# Fitting a helical minibinder to an FCD domain

A helical surface that mixes alanines and aromatic rings with histidines and carboxylates posed a double problem: a binder had to cover nonpolar patches of uneven depth while accommodating the polar groups between them. The surface belonged to an FCD domain-containing protein from Gammaproteobacteria.

Target sequence: GEVAFAAVRVDELLLARANMEAMLVSLAIARGGDEWEADVLAKAHLLSKLEACDASEKMLDEWDLRHQAFHTAIVAGCGSYYLLQMRERLFDLAARYRFIWLRRT

Starting binder sequence: MTKKERKEIRRKRLAKEAEALYAALMLEIFAQKAKNPNDPLGSIAISKKYDKKFLKLVLDYAKMTR

Predicted complex (target, then binder):
């Protein structure tokens, strides 16, 4: 039914995100420089200082923000404005489907 | 083979390793969510494991470019 159809669409979207992200990480490693490296390490440091041991919404939200900042810093080295824009669109769509999915389950 | 060419081969190898690592992460996340769809601490634990691996790749890159 509708839930099964929505679940298939979410899986396709997550697969597209995974493939895009893997390509972007590969490109970032291939193209990175000193400033890219420094930014990744800074974000990794900030993430490492946060222990999300309890499941409070505040801690999960903060962890998610720092975790997203870390992975965004990594892919930022890919050197392509348009690929980064496409990535942001896929992340935007995934966030919208996750919100709809959680409300139904 | 020049020093520059050896660095480029190693950089390409690191890039392919990063690609494979992200694929592995997504497979673990999908499996975990299929088993326990409402377990954010479990998803965070998997993510933490792979975040360490991605950081190591960046550090390996840094060693290579020196």
């Amino acid at each position: 039914g509708e839930v099964a159809f929505a679940a298939v669409r979410v899986d396709e979207l997550l697969l597209a995100r995974a493939n895009m992200e893997a390509m972007l990480v590969s490109l970032a490693i291939a193209r990175g420089g000193d400033e890219w490296e420094a930014d990744v390490l800074a974000k990794a440091h900030l993430l490492s200082k946060l222990e999300a041991c309890d499941a409070s919404e505040k801690m999960l939200d903060e962890w998610d923000l720092r975790h997203q900042a870390f992975h965004t810093a990594i892919v930022a080295g890919c050197g392509s404005y348009y690929l980064l824009q496409m990535r942001e669109r896929l992340f935007d769509l995934a966030a919208r489907y996750r919100f709809i999915w959680l409300r139904r389950t | 083979m020049t020093k520059k060419e050896r660095k480029e081969i190693r950089r390409k190898r690191l890039a392919k390793e990063a690609e494979a690592l992200y694929a592995a992460l997504m497979l673990e996340i999908f499996a975990q969510k299929a088993k326990n769809p409402n377990d954010p601490l479990g998803s965070i634990a998997i993510s933490k494991k792979y975040d360490k691996k991605f950081l190591k790749l960046v550090l390996d890159y840094a060693k290579m470019t020196r």

All structures and binding outcomes were computed, and none was measured.

The 66-residue binder presented two helices. The first lay along the target stretch from Leu14 to Ala30, while the second reached from the target's Trp63, His67 and His71 to its Trp36 and Leu41. Each mutant was made from, and compared with, the best design so far, called the baseline.

## L55Y

L55Y in the binder was expected to lower affinity for the target sharply. Leu55, on the second helix, had rested against the target's Ala44, but the tyrosine mutant had no reliable bound arrangement. A rigid phenol was probably too large for that space.

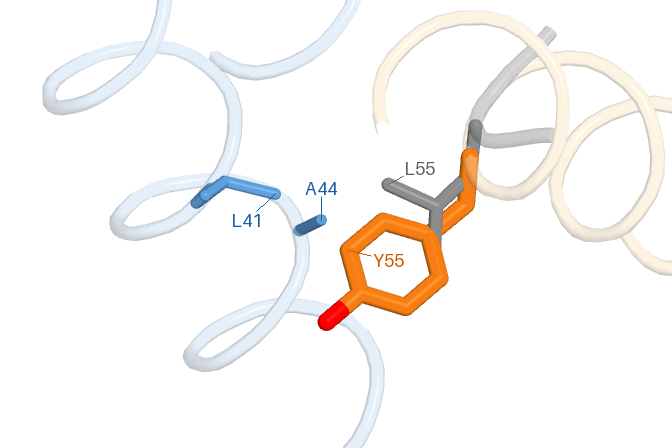
Binder mutation L55Y near target Leu41 and Ala44, with the old side chain gray, the new one orange and target residues blue. Each close-up shows one of several predicted models, with close polar atoms joined by dashes; the discussion ignores those that don't recur across predictions.

## Y22V and L55I

With Y22V and L55I, the binder's predicted affinity fell. On the first helix, Tyr22 had covered the target's Ala18, Glu21 and Ala22; valine gave up Ala18 and touched Val25. Ile55 kept the target's Ala44 and added Phe70. Losing the broad ring may have outweighed the new contacts, although neither mutation was tested alone.

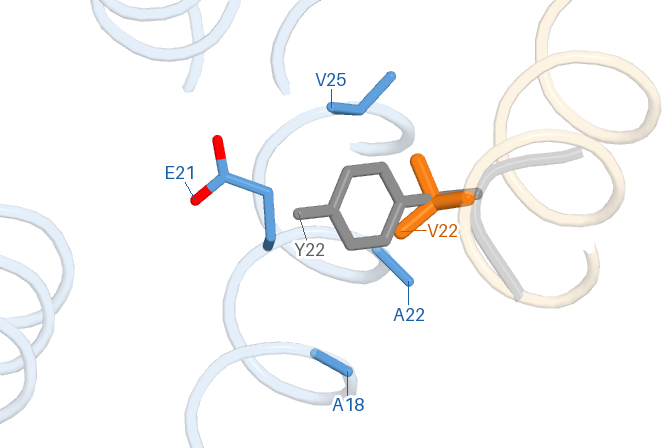
Y22V beside target Ala18, Glu21, Ala22 and Val25.

## V58Q

V58Q weakened modelled binding. Val58, on the second helix, had packed against the target's Trp36 and Val40, whereas glutamine lay against its Ala18 in a different binding orientation. The nonpolar patch apparently suited an amide poorly.

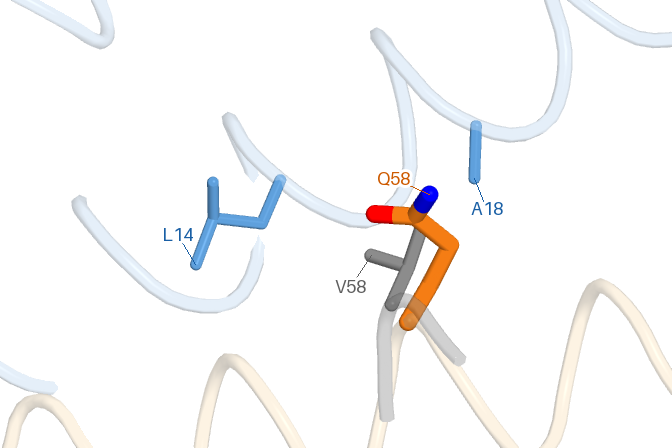
V58Q near target Leu14 and Ala18, with the old binder superposed on the new pose.

## L59A

In predicted binding, the L59A mutant was severely impaired. Leu59, near the end of the second helix, had met the target's Leu41; with alanine, no convincing complex emerged. A methyl group was presumably too short to sustain this hydrophobic contact.

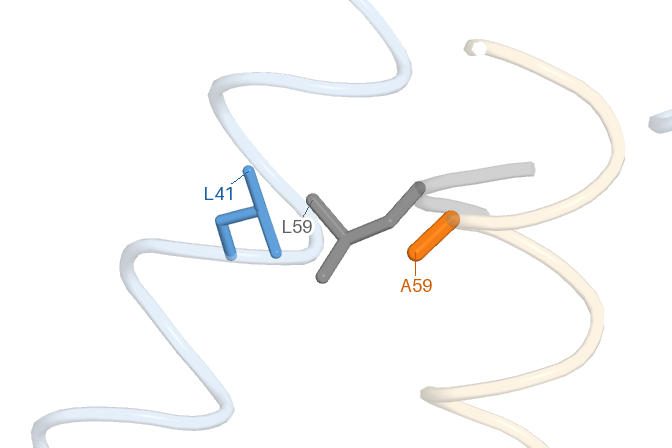
L59A opposite target Leu41.

## A18S and D51G

A18S and D51G together were expected to reduce affinity greatly. The binder's Ala18 had touched target Val25, and its Asp51 had hydrogen-bonded to His67 and His71 while lying against Phe70. The mutant could not be placed with confidence. Glycine removed the carboxylate and tends to loosen helices, while serine added polarity at a nonpolar contact, so either could have contributed.

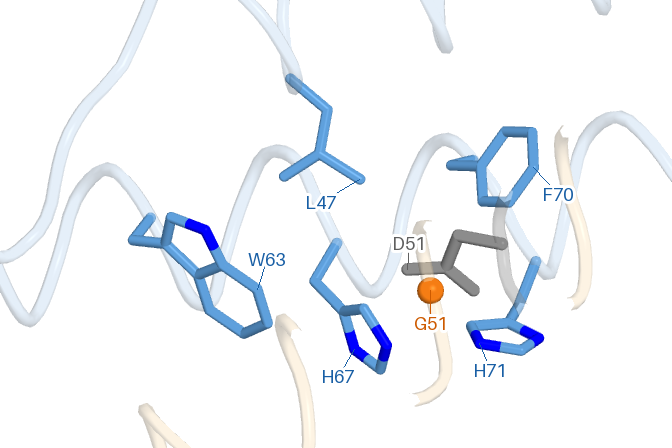
D51G among target Trp63, His67, Phe70 and His71.

## E19M

With E19M, computed affinity rose, and this mutant became the baseline. Glu19, on the first helix, had touched the target's Ala22; methionine lay against Asn19 instead. The binder's Leu14 gained target Ser26 and Ile29, and its Ala18 gained Ala22, while Arg11, Ala15 and Ala62 lost contacts. An uncharged, flexible chain is cheaper to bury than a carboxylate and may have let the helix settle better.

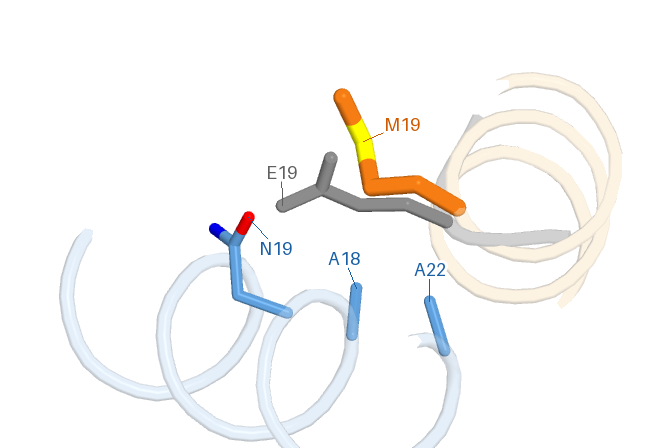
E19M beside target Ala18, Asn19 and Ala22, with the old binder superposed on the new pose.

## L21M

L21M weakened predicted binding. Neither leucine nor methionine at this first-helix position touched the target consistently, so the contacts offered no explanation.

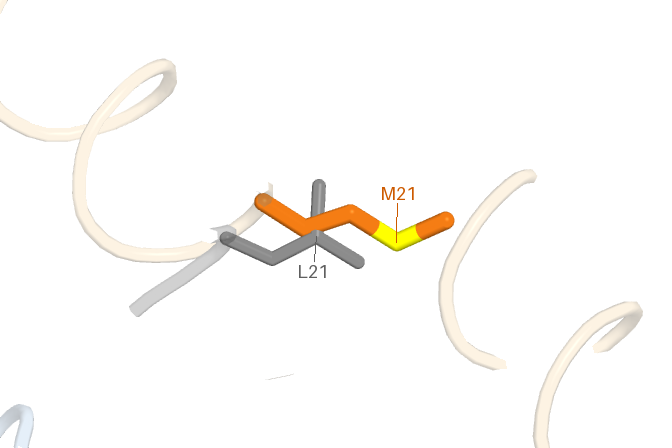
L21M, with no target residue near enough to be drawn.

## I44A and F54Q

The I44A and F54Q mutant was heavily impaired in modelled binding. On the second helix, Ile44 had packed against the target's Trp63 and Phe54 against its His71. Their replacement left no dependable complex, plausibly because both target rings lost hydrophobic partners, though the two effects could not be separated.

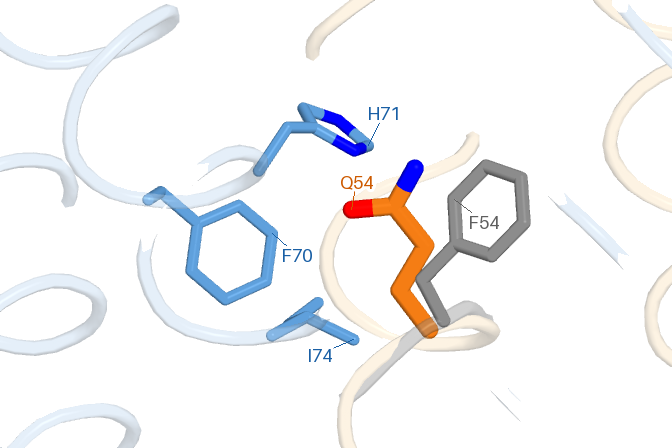
F54Q near target Phe70, His71 and Ile74, with the mutant superposed on the earlier pose.

## Y61R

Y61R was expected to lower affinity. Tyr61, late in the second helix, had leaned on the target's Ile29. Arginine kept that contact and hydrogen-bonded to the backbone of Ile29 and Gly32, but the binder shifted, losing the contacts its Leu14 and Ala18 had gained with E19M. The new bonds seemingly did not repay that loss.

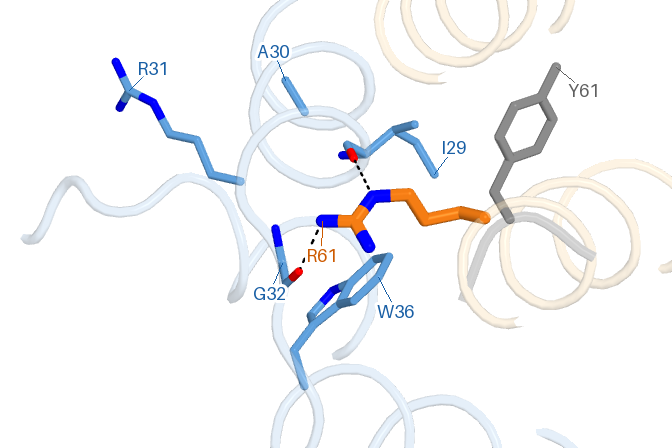
Y61R near target Ile29, Gly32 and Trp36, with the old binder superposed on the new pose.

## K48Y

With K48Y, predicted affinity declined. Lys48, on the second helix, had only grazed the target's Trp63. Tyrosine packed against Leu47, Leu50, Glu51 and Trp63, hydrogen-bonding to the backbones of the first three and to Trp63. Elsewhere, however, the binder's Tyr22, Met26 and Ser47 lost target Val25, Arg17 and His67, respectively. A richer local fit may have come at the expense of the wider interface.

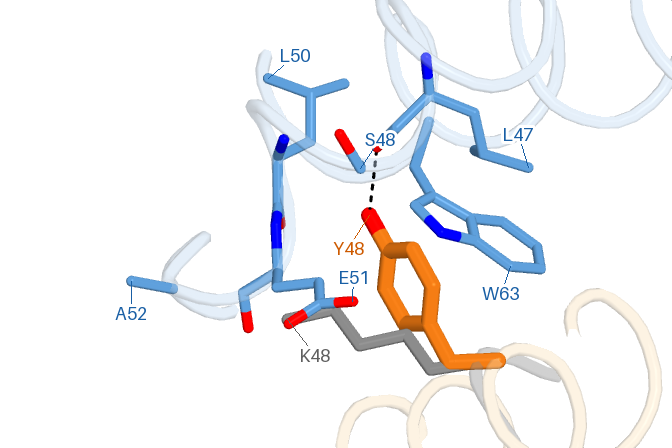
K48Y beside target Leu47, Leu50, Glu51 and Trp63.

## L59F

L59F greatly weakened computed binding. Phenylalanine retained leucine's contacts with the target's Glu37 and Leu41 and added Val40, while the binder's Ser47 lost His67. These modest changes hardly explained so large a penalty, but together with L59A the result suggested a preference for leucine's size and shape.

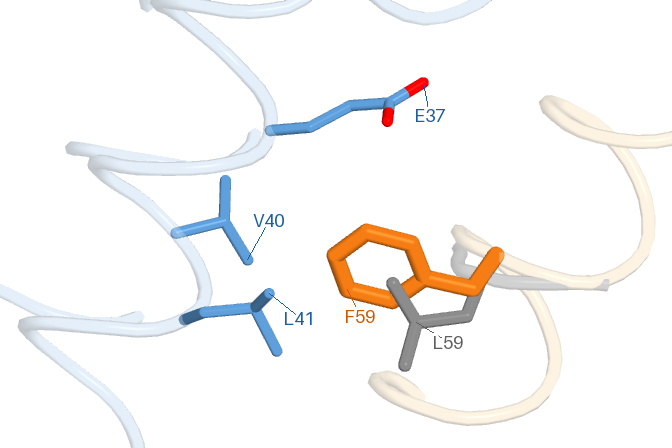
L59F against target Glu37, Val40 and Leu41.

## A15K and K35A

The A15K and K35A mutant was improved in predicted binding and became the baseline. On the first helix, Ala15 had scarcely reached the target's Ala22 and Ser26, whereas lysine packed against Ala22 and Met23, probably through its methylene groups. Position 35 had no persistent target contact before or after. The longer reach at 15 was a plausible cause, but was not isolated.

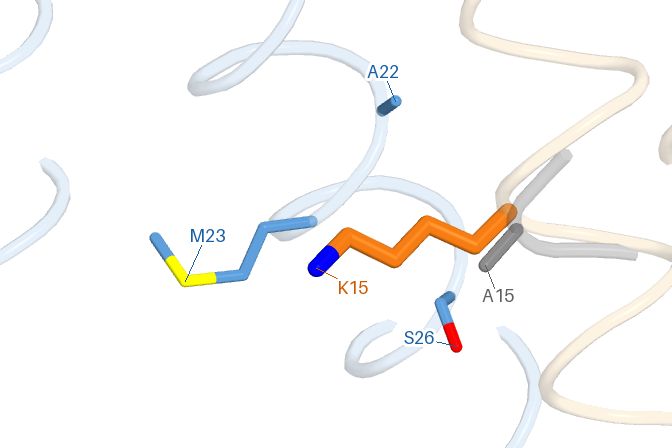
A15K near target Ala22, Met23 and Ser26.

## F54T and L59Y

F54T and L59Y were expected to cut affinity steeply. Phe54 had covered the target's His71, and Leu59 had met its Glu37 and Leu41; the mutant found no credible binding mode. Either change could have been responsible, since both echoed earlier losses: a polar residue at 54 and a ring at 59.

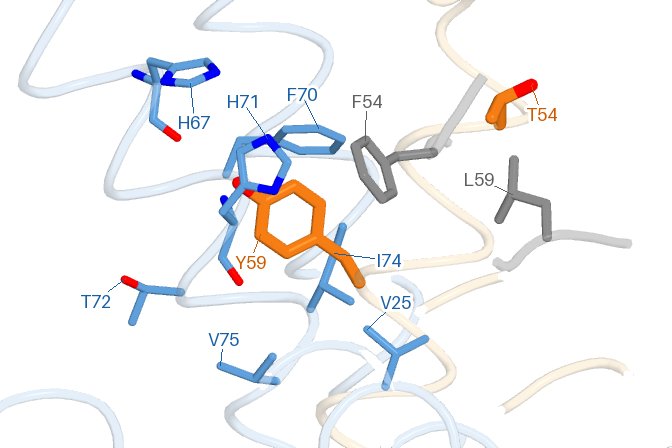
F54T and L59Y superposed on the earlier pose, in a view including target Phe70, His71 and Ile74.

## F30Y

With F30Y, modelled affinity stayed about where it was, and the baseline was retained. This first-helix ring kept the target's Trp101 and exchanged Val10 for Leu14, while the binder's Lys33 approached the like-charged target Arg98. The site appeared to tolerate a hydroxyl without rewarding it.

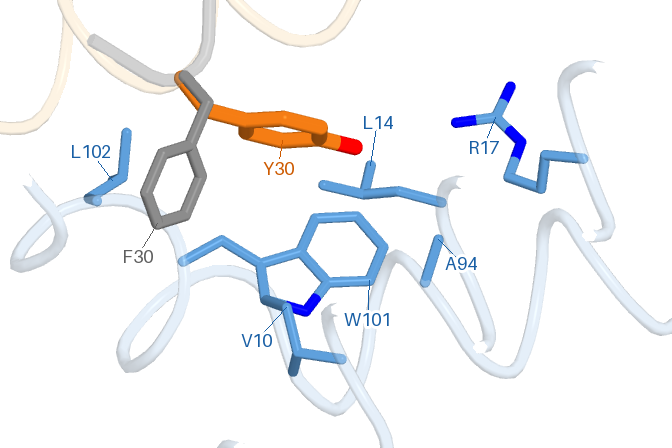
F30Y near target Val10, Leu14 and Trp101.

## K15L and A23K

K15L with A23K left predicted binding essentially unchanged, and neither was kept. Leu15 held the target's Ala22 but lost Met23, while binder position 23 only brushed target Ala18 as either alanine or lysine. The charge at 15 therefore seemed dispensable.

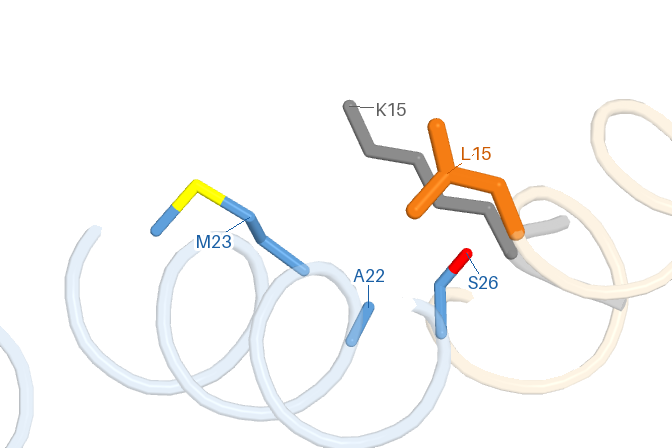
K15L beside target Ala22, Met23 and Ser26.

## L41F and V58R

In computed binding, the L41F and V58R mutant was badly impaired. The binder's Leu41 had touched target Asp54, and Val58 had sat against Trp36 and Ile74. No trustworthy complex remained. A guanidinium group in that hydrophobic patch was a likely cause, though the ring at 41 may have contributed.

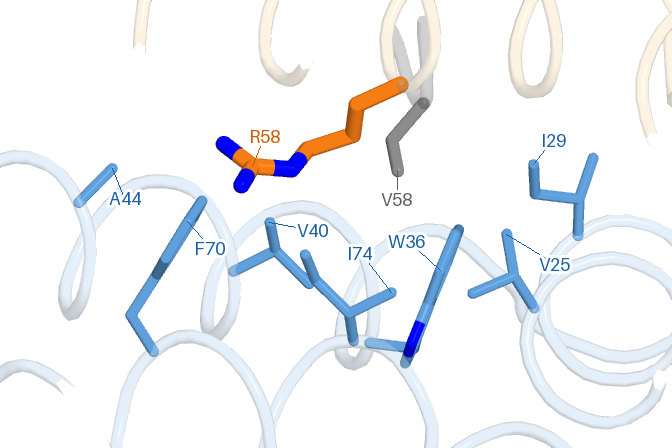
V58R near target Trp36, Val40 and Ile74, with the mutant superposed on the earlier pose.

## K15L and I29A

K15L and I29A were expected to leave affinity roughly intact, and the baseline stood. Leu15 again kept the target's Ala22 without Met23. Binder position 29, on the first helix, made no lasting target contact in either form, consistent with a minor role in recognition.

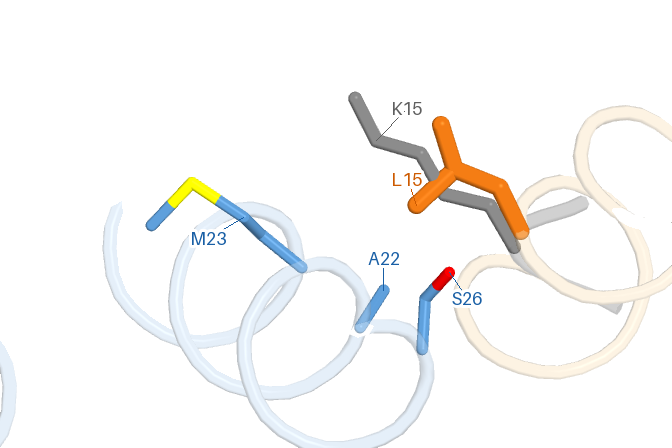
K15L opposite target Ala22, Met23 and Ser26.

## V58K

V58K drastically weakened predicted binding. Valine's packing against the target's Trp36 and Ile74 gave way to a complex too uncertain to interpret. This single mutation supported the inference from glutamine and arginine that the patch disfavored long, polar side chains.

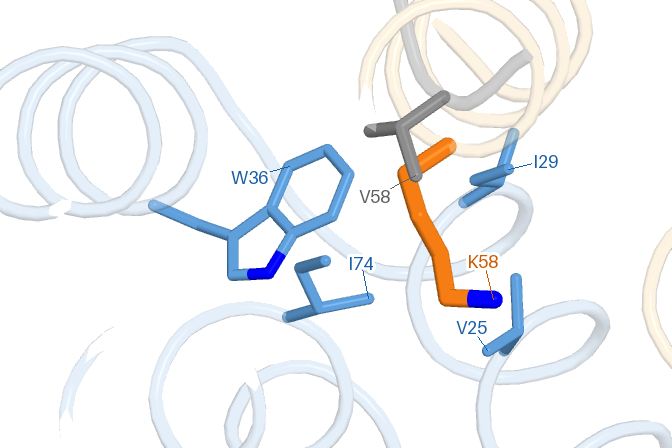
V58K near target Trp36 and Ile74, with the mutant superposed on the earlier pose.

## What the target asked of a binder

The best design carried A15K, E19M and K35A. It had a confidently modelled interface and far better predicted binding than the starting binder.

Final binder sequence: MTKKERKEIRRKRLKKEAMALYAALMLEIFAQKAANPNDPLGSIAISKKYDKKFLKLVLDYAKMTR

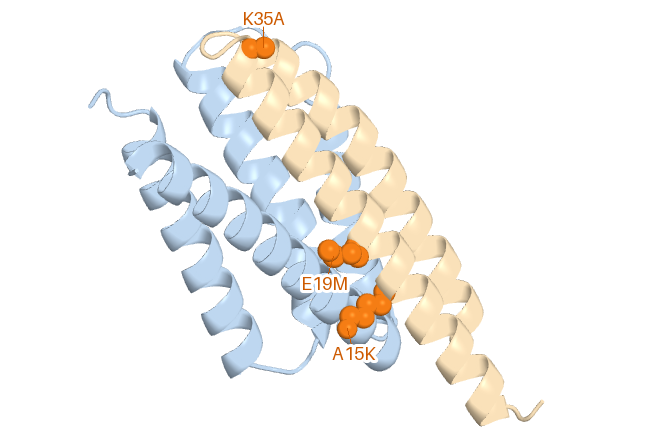
The final complex, with the target pale blue, the binder pale orange and the mutated side chains as orange spheres.

On the second helix, the predictions favored compact aliphatic residues: Leu55 against the target's Ala44 and Phe70, Val58 against Trp36 and Ile74, and Leu59 against Glu37 and Leu41. Paired mutations gave less direct support for hydrophobic Ile44 and Phe54 on target Trp63 and His71, and for Asp51 as the hydrogen-bond partner of His67 and His71.

On the first helix, they favored uncharged Met19 against target Ala18 and Asn19 and, more tentatively, a broad ring at 22 and lysine or leucine at 15 to reach target Ala22. Either phenylalanine or tyrosine served at 30, beside target Trp101.

The predictions disfavored rings at binder positions 55 and 59, truncation at 59, and long polar or charged chains at 58. They also weighed against Tyr48 and Arg61, whose added hydrogen bonds came with lost packing elsewhere.